# Designing a nanobody against Centromere protein M

Target, Centromere protein M: MAVLRPQDQLPGLNTATILLVGTEDALLQQLADSMLKEDCASDLKVHLAQSLPLPSNVTRPRIDLIVFVVNLHSKYSLQNVEESLRHVDAAFFLGKVGFLATGAGRDSHCSVHRNTVLRLAQAYRSPLLFCDLEVDSFRVSMAQRLVRMLQVCAGHVPGVSALNLLSLMGSSENPSAEGL

Starting nanobody (both chains are numbered sequentially): QVQLVETGGGLVQAGGSLRLSCAASGRTFSFYSMAWFRQAPGTEREFVALITSSGSTNYADSVKGRFVISRDNDKNMAYLQMNSLKSEDTAIYYCGASLIEIYSGPSSRDFISYWGQGTQVTVSS

Every structure here is computed, and every verdict on binding is a prediction drawn from the modelled interface, not a measurement.

## Round 1

Problem: Binder Glu101 forms a salt bridge with target Lys45, and binder Phe111 rests against target Gln29, Gln30 and Asp33. What do Glu101→Tyr and Phe111→Val do?

Solution: The modelled interaction gets much weaker, and the starting design stays. No reliable pose emerges. Losing a charge pair and shrinking an aromatic contact could both contribute.

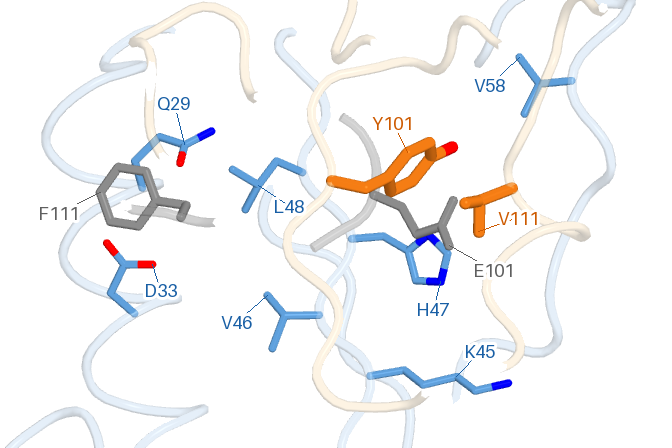
Glu101→Tyr and Phe111→Val near target Gln29, Asp33 and Lys45, with old side chains gray, new ones orange and target residues blue. Throughout, dashed lines are the polar contacts of just the one model drawn; the text follows the consensus of the predictions, so the two can differ.

## Round 2

Problem: Binder Thr28 has no lasting target contact, while binder Leu99 lies against target Leu36 and hydrogen-bonds to Val46, backbone to backbone. How do Thr28→Gly and Leu99→Arg fare?

Solution: They are predicted to boost binding, and both carry forward. Gly28 makes no steady contact, and Arg99 keeps both of leucine's, plausibly because its long stem can cover a hydrophobic neighbour. These contacts do not explain the gain.

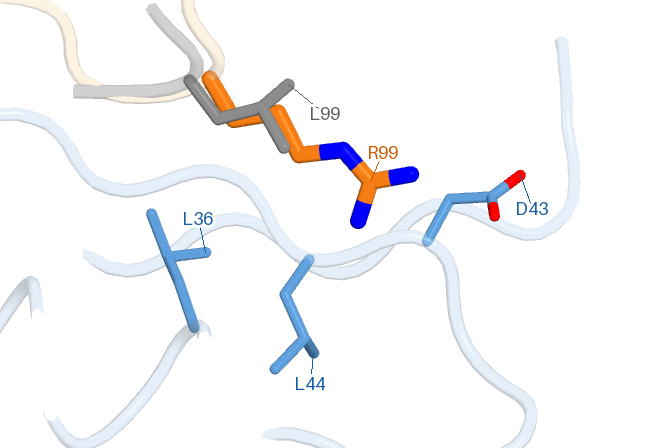
Leu99→Arg beside target Leu36, Asp43 and Leu44.

## Round 3

Problem: Binder Ser56 grazes target Pro55 and Val58, binder Glu101 pairs with target Lys45, and binder Ser104 meets target Gln50. What follows from Ser56→Leu, Glu101→Lys and Ser104→Trp?

Solution: The trio is expected to hurt badly and is dropped. The binder finds no dependable placement. Repulsion between Lys101 and the target's lysine is a likely factor, though either bulky addition could also interfere.

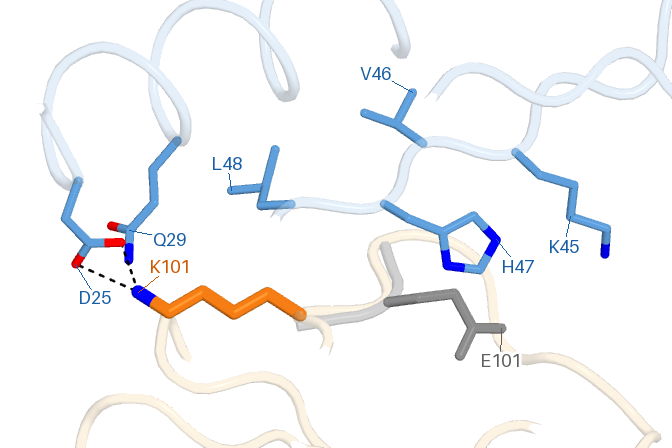
Glu101→Lys with target Lys45, Val46, His47 and Leu48.

## Round 4

Problem: Binder Ser56 only brushes target Pro55 and Val58, as binder Ile102 does target Gln29 and Leu48. Do Ser56→Asp and Ile102→Ser change anything?

Solution: The modelled interaction gets stronger, making this the best design so far. Asp56 settles against target Val58 and Thr59, hydrogen-bonding to the threonine's side chain and backbone, while Ser102 skims target Leu48. A carboxylate accepts hydrogen bonds well and may anchor this target loop, although neither edit is tested alone.

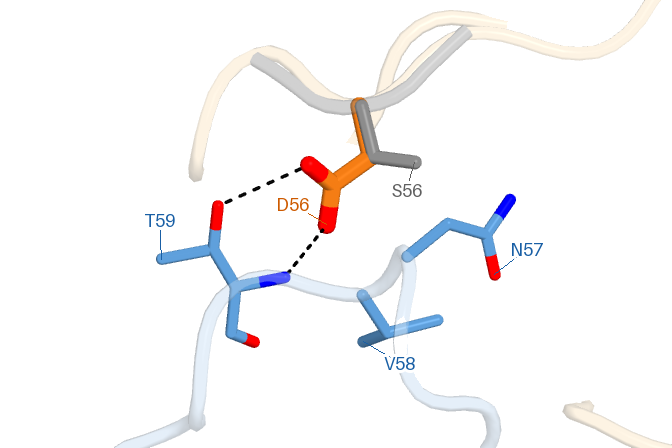
Ser56→Asp near target Asn57, Val58 and Thr59, with the old binder overlaid on the new pose.

## Round 5

Problem: Binder Ser53 hydrogen-bonds to target Lys45. Binder Tyr103 bonds to target His47 and the Leu48 backbone, and covers Ala49, Leu54, Pro55 and Val58. What comes of Ser53→His and Tyr103→Lys?

Solution: They are predicted to diminish binding sharply, and neither is kept. The binder adopts another pose, with His53 bonding to target Gln29 and Lys103 to the backbone of target Glu38. A flexible, charged lysine probably replaces the ring poorly on a largely hydrophobic patch, and histidine may not fit serine's space.

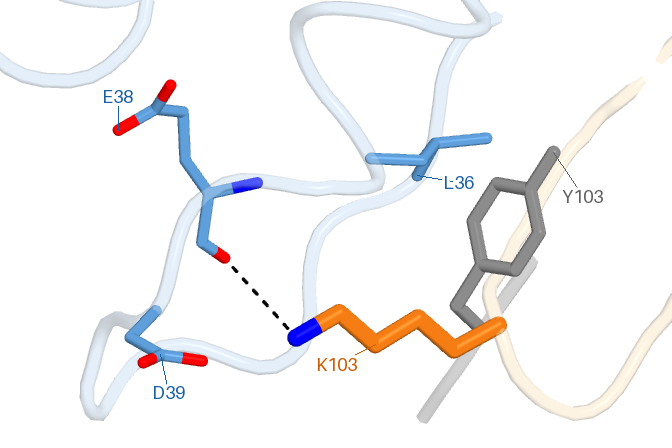
Tyr103→Lys near target Leu36, Glu38 and Asp39, with the old binder overlaid on the new pose.

## Round 6

Problem: Binder Ser33 is just within reach of target Lys45, and binder Phe111 leans on target Gln29. What is the effect of Ser33→Trp and Phe111→Tyr?

Solution: The modelled interaction gets far weaker, so the round 4 design stands. Tyr111 keeps target Gln29 and adds Leu48, but Trp33 finds no stable partner, and binder Phe31 loses its packing against target Leu44 and Lys45. The large indole may disturb its neighbours in CDR1, the binder's first recognition loop.

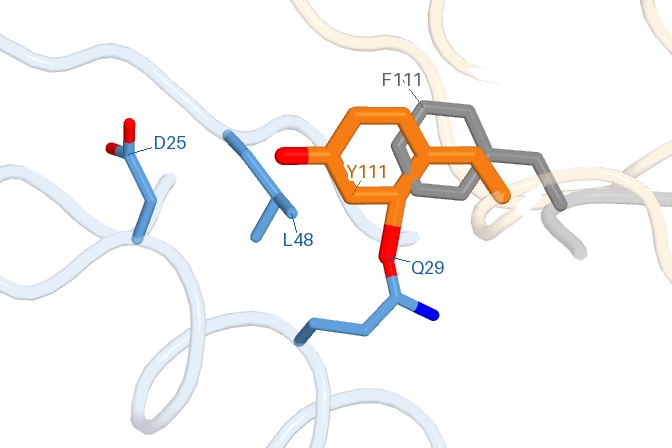
Phe111→Tyr beside target Asp25, Gln29 and Leu48.

## Round 7

Problem: Binder Phe31 covers target Thr15, Asp43, Leu44 and Lys45, while binder Tyr103 spans target His47, Ala49, Leu54, Pro55 and Val58. How does the design respond to Phe31→Ser and Tyr103→Asn?

Solution: These edits are expected to hurt greatly and are discarded. Ser31 makes only faint contacts, and Asn103 keeps just target Leu54 and Pro55. Both positions lose their hydrogen bonds to the target. Small polar side chains probably bury too little of these surfaces.

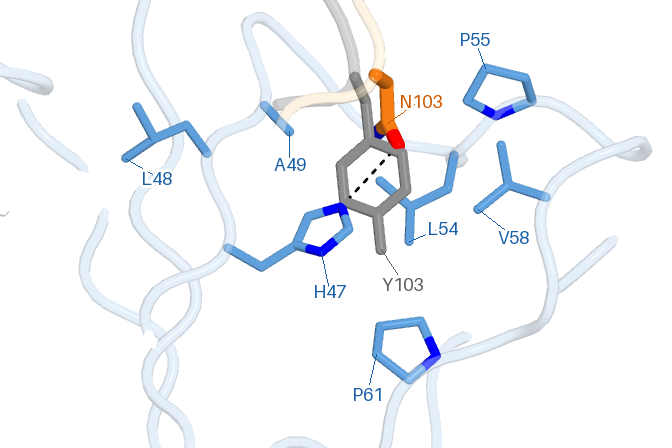
Tyr103→Asn with target His47, Leu54, Pro55 and Val58.

## Round 8

Problem: Binder Ser33 grazes target Lys45, binder Ser54 touches target Thr59, and binder Phe111 meets target Gln29. Where do Ser33→Asp, Ser54→Arg and Phe111→Tyr lead?

Solution: Together they are predicted to boost binding, and all three are kept. Asp33 forms a salt bridge with target Lys45, while binder Glu101 loses its own. Arg54 bonds to the backbone of target Thr59 and reaches Pro61, and Tyr111 stays on target Gln29. The new polar contacts plausibly drive the gain. Tyr111 also appeared in round 6, which points to Trp33 as the trouble there.

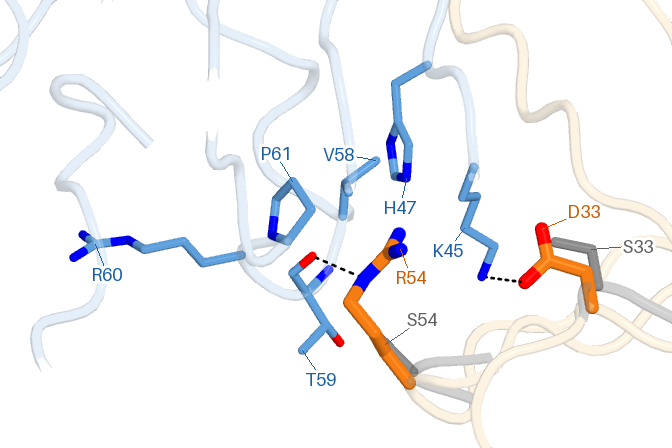
Ser54→Arg and Ser33→Asp near target Lys45, Thr59 and Pro61.

## Round 9

Problem: Binder Arg54 bonds to target Thr59 and lies along Pro61, while binder Ser102 skims target Leu48. What happens with Arg54→Asn and Ser102→Ala?

Solution: The modelled interaction gets weaker, and the pair is set aside. Asn54 touches target Thr59 without the bond or the proline contact. Ala102 remains marginal, and binder Tyr103 slips off target Ala49. Either lost reach at 54 or a subtle shift in the CDR3 loop around 102 could be responsible.

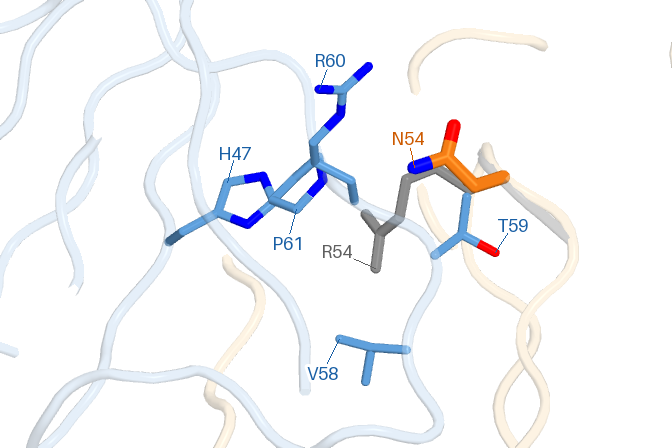
Arg54→Asn beside target Thr59, Arg60 and Pro61.

## Round 10

Problem: Binder Phe31 lies across target Thr15, Asp43, Leu44 and Lys45, and binder Arg54 engages target Thr59 and Pro61. What do Phe31→Ile and Arg54→Gly bring?

Solution: Predicted binding is about unchanged, and the round 8 design stays. Ile31 retains target Thr15, Asp43 and a backbone bond to Lys45, while Gly54 nearly loses touch. Elsewhere, binder Arg27 meets target Asp43 and binder Glu101 regains its salt bridge, perhaps offsetting the losses. Arginine at 54 appears dispensable here.

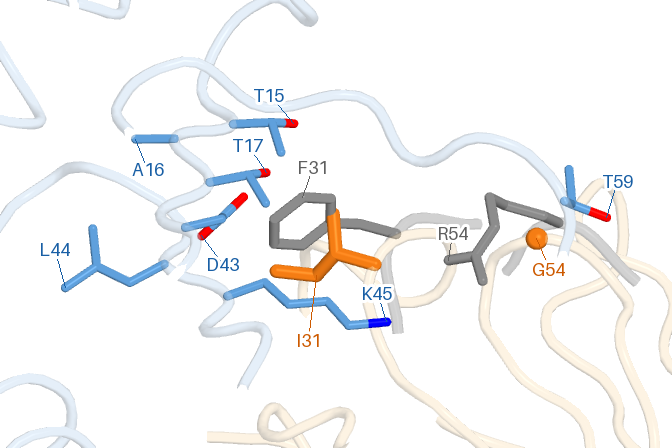
Phe31→Ile and Arg54→Gly with target Thr15, Asp43, Lys45 and Thr59.

## Round 11

Problem: Binder Arg54 and Asp56 both hydrogen-bond to target Thr59. What is the result of Arg54→Gly with Asp56→Thr?

Solution: A steep fall in binding is predicted, so neither edit survives. Both new residues merely brush the target loop, and their bonds to Thr59 are gone. Since Gly54 was tolerated alongside Ile31, the likelier cause is losing Asp56, or losing both holds on this loop at once.

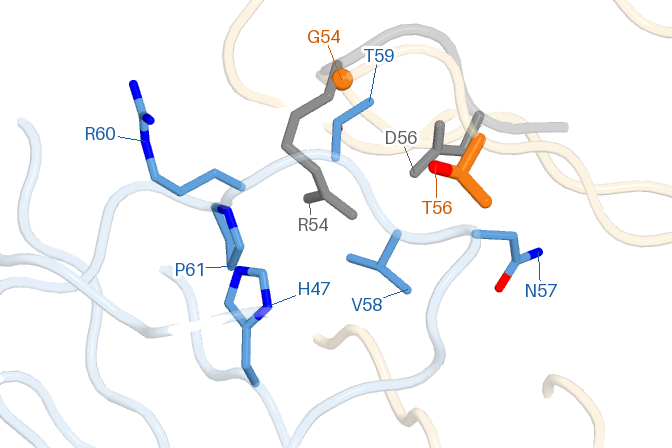
Arg54→Gly and Asp56→Thr near target Asn57, Val58 and Thr59.

## Round 12

Problem: Target Lys45 makes a salt bridge with binder Asp33 and a hydrogen bond with binder Ser53. How do Asp33→Tyr and Ser53→Asn turn out?

Solution: The modelled interaction gets much weaker, and both are rejected. Tyr33 bonds to target His47 instead, and Asn53 hardly reaches Lys45. The lysine loses both partners, suggesting that small, well-placed oxygen-bearing side chains serve it better than larger ones.

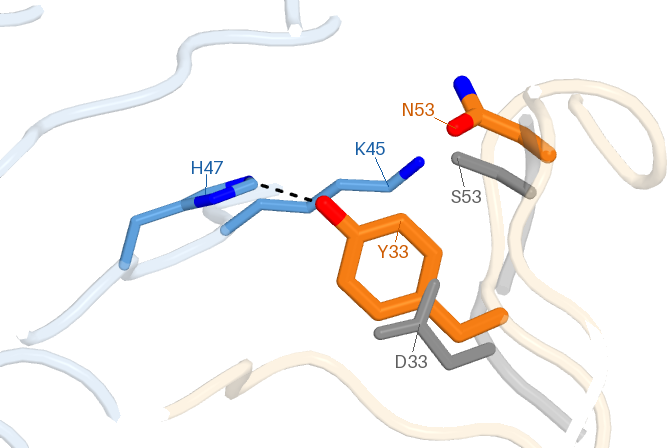
Asp33→Tyr and Ser53→Asn beside target Lys45 and His47.

## Round 13

Problem: Binder Phe31 covers target Thr15 and Asp43 through Lys45, binder Ser104 bonds to the backbone of target Gln50, and binder Asp110 grazes target Gln29. What about Phe31→Ile, Ser104→Asp and Asp110→Arg?

Solution: They are expected to make little difference and are not adopted. Ile31 again holds target Thr15 and Asp43. Asp104 keeps the bond and adds target Ala49, which binder Tyr103 gives up, while Arg110 has no steady partner. The charge changes may be tolerated because neither position is in a salt bridge with the target.

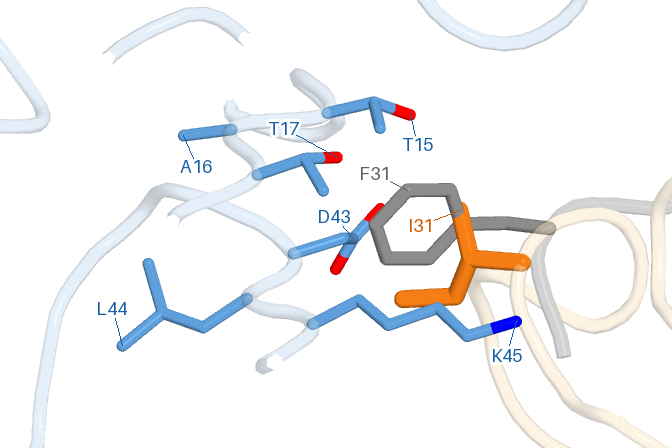
Phe31→Ile with target Thr15, Asp43, Leu44 and Lys45.

## Round 14

Problem: Binder Tyr32 lightly touches target Lys45. Binder Arg99 lies against target Leu36 and now also bonds to its backbone. What do Tyr32→Asp and Arg99→Thr do?

Solution: They are predicted to diminish binding severely and are dropped. Asp32 gains no salt bridge, and Thr99 keeps the packing but loses the bond to target Leu36. Binder Phe31 also loses its packing against target Asp43, Leu44 and Lys45, so the Tyr32 ring may have been supporting CDR1.

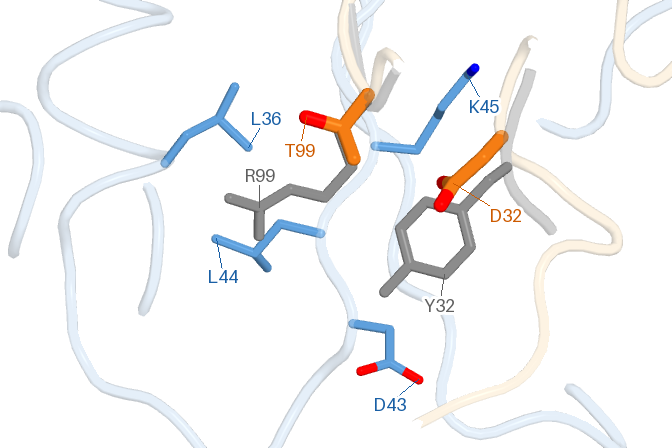
Arg99→Thr and Tyr32→Asp near target Leu36, Asp43 and Lys45.

## Round 15

Problem: Binder Phe31 rests on target Thr15 and Asp43 through Lys45, whereas binder Gly105 has no regular target contact. How do Phe31→Ile and Gly105→Asn perform?

Solution: The pair is expected to help and gives the best design so far. Ile31 keeps target Thr15, Asp43 and the Lys45 backbone bond, while Asn105 finds no steady partner. Binder Glu101 recovers its salt bridge and binder Asp56 returns to target Val58, though binder Arg54 comes close to the like-charged target Lys45. Ile31 brought no net gain in other combinations, so Asn105 may contribute indirectly by shaping CDR3.

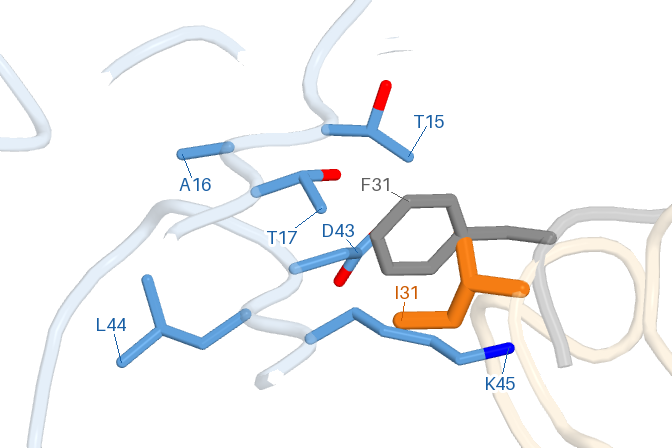
Phe31→Ile beside target Thr15, Asp43 and Lys45.

## Round 16

Problem: Binder Tyr103 bonds to target His47 and covers the patch around Leu54, while binder Asp110 brushes target Gln29. What follows from Tyr103→Trp and Asp110→Ile?

Solution: The modelled interaction gets weaker, and the round 15 design remains. Trp103 keeps tyrosine's contacts and adds target Pro61, while Ile110 makes no lasting contact. However, binder Asp56 loses packing against target Thr59, and binder Tyr111 against target Gln29. Either edit may nudge its neighbours out of place.

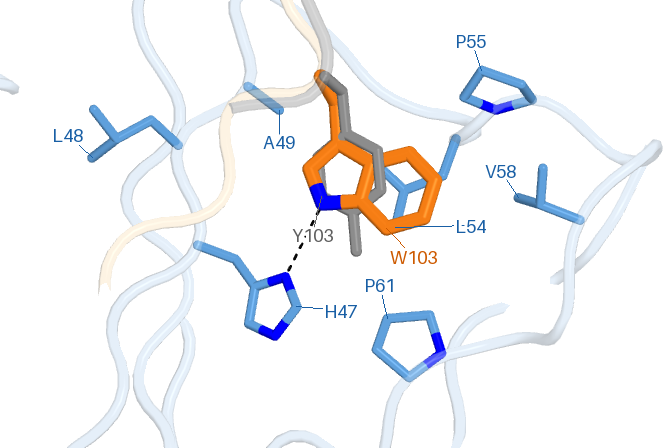
Tyr103→Trp with target His47, Leu54, Pro55, Val58 and Pro61.

## Round 17

Problem: Binder Arg99 bonds to the backbone of target Leu36, and binder Glu101 pairs with target Lys45 while touching His47. What comes of Arg99→Val and Glu101→Tyr?

Solution: They are expected to hurt, and neither is retained. Backbone pairing with target Val46 and Leu48 survives, but the Leu36 bond, the salt bridge and the His47 contact disappear. Binder Ile100 also leaves target Ala32. Backbone pairing apparently cannot make up for the missing side-chain interactions.

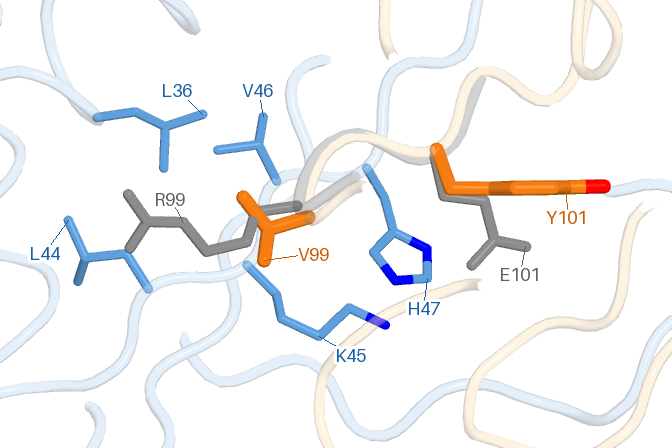
Arg99→Val and Glu101→Tyr near target Leu36, Lys45, Val46 and His47.

## Round 18

Problem: Binder Gly28 grazes target Asp43, binder Arg99 bonds to target Leu36, and binder Tyr103 stretches from target His47 to Val58. How do Gly28→Thr, Arg99→Ser and Tyr103→Ile fare?

Solution: The set is predicted to diminish binding and is not kept. Thr28 touches target Asp43, but binder Arg27 loses its salt bridge there. Ser99 lacks the Leu36 bond, and Ile103 packs against only target Leu54 and Pro55. Shorter side chains at 99 and 103 probably give up useful reach, though the edits cannot be separated.

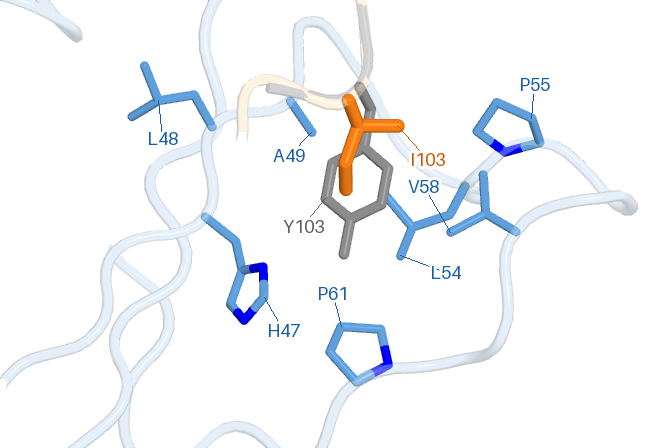
Tyr103→Ile beside target His47, Leu54, Pro55 and Val58.

## What this target wants from a binder

The best design overall comes from round 15 and is predicted to bind far more strongly than the start, with a confidently modelled interface. It carries Thr28→Gly, Phe31→Ile, Ser33→Asp, Ser54→Arg, Ser56→Asp, Leu99→Arg, Ile102→Ser, Gly105→Asn and Phe111→Tyr.

Final nanobody: QVQLVETGGGLVQAGGSLRLSCAASGRGFSIYDMAWFRQAPGTEREFVALITSRGDTNYADSVKGRFVISRDNDKNMAYLQMNSLKSEDTAIYYCGASRIESYSNPSSRDYISYWGQGTQVTVSS

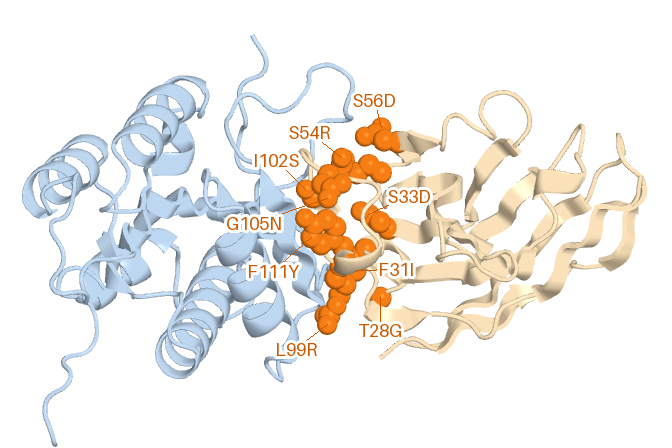
The final complex, with the target pale blue, the binder pale orange and side chains that differ from the start as orange spheres.

The predictions favor a CDR3 whose residues 99, 101 and 103 pair backbones with the target strand at Val46 and Leu48. Along it, they favor arginine at 99 to reach the backbone of target Leu36, hydrophobic Ile100 against target Ala32, Leu36 and Leu48, and tyrosine at 103 to bond with target His47 and cover Leu54, Pro55 and Val58.

Around target Lys45, they favor binder Asp33, Glu101 and a small Ser53. Binder Asp56 suits target Thr59, with Arg54 a more negotiable partner. A hydrophobic residue at binder position 31 and an aromatic one at 111 complete the contact surface.

The predictions disfavor bulky rings at binder position 33, shorter side chains at 99, loss of the acid at 56 or 101, and replacement of Tyr32 or Tyr103. Because every round combines edits, these preferences remain inferences.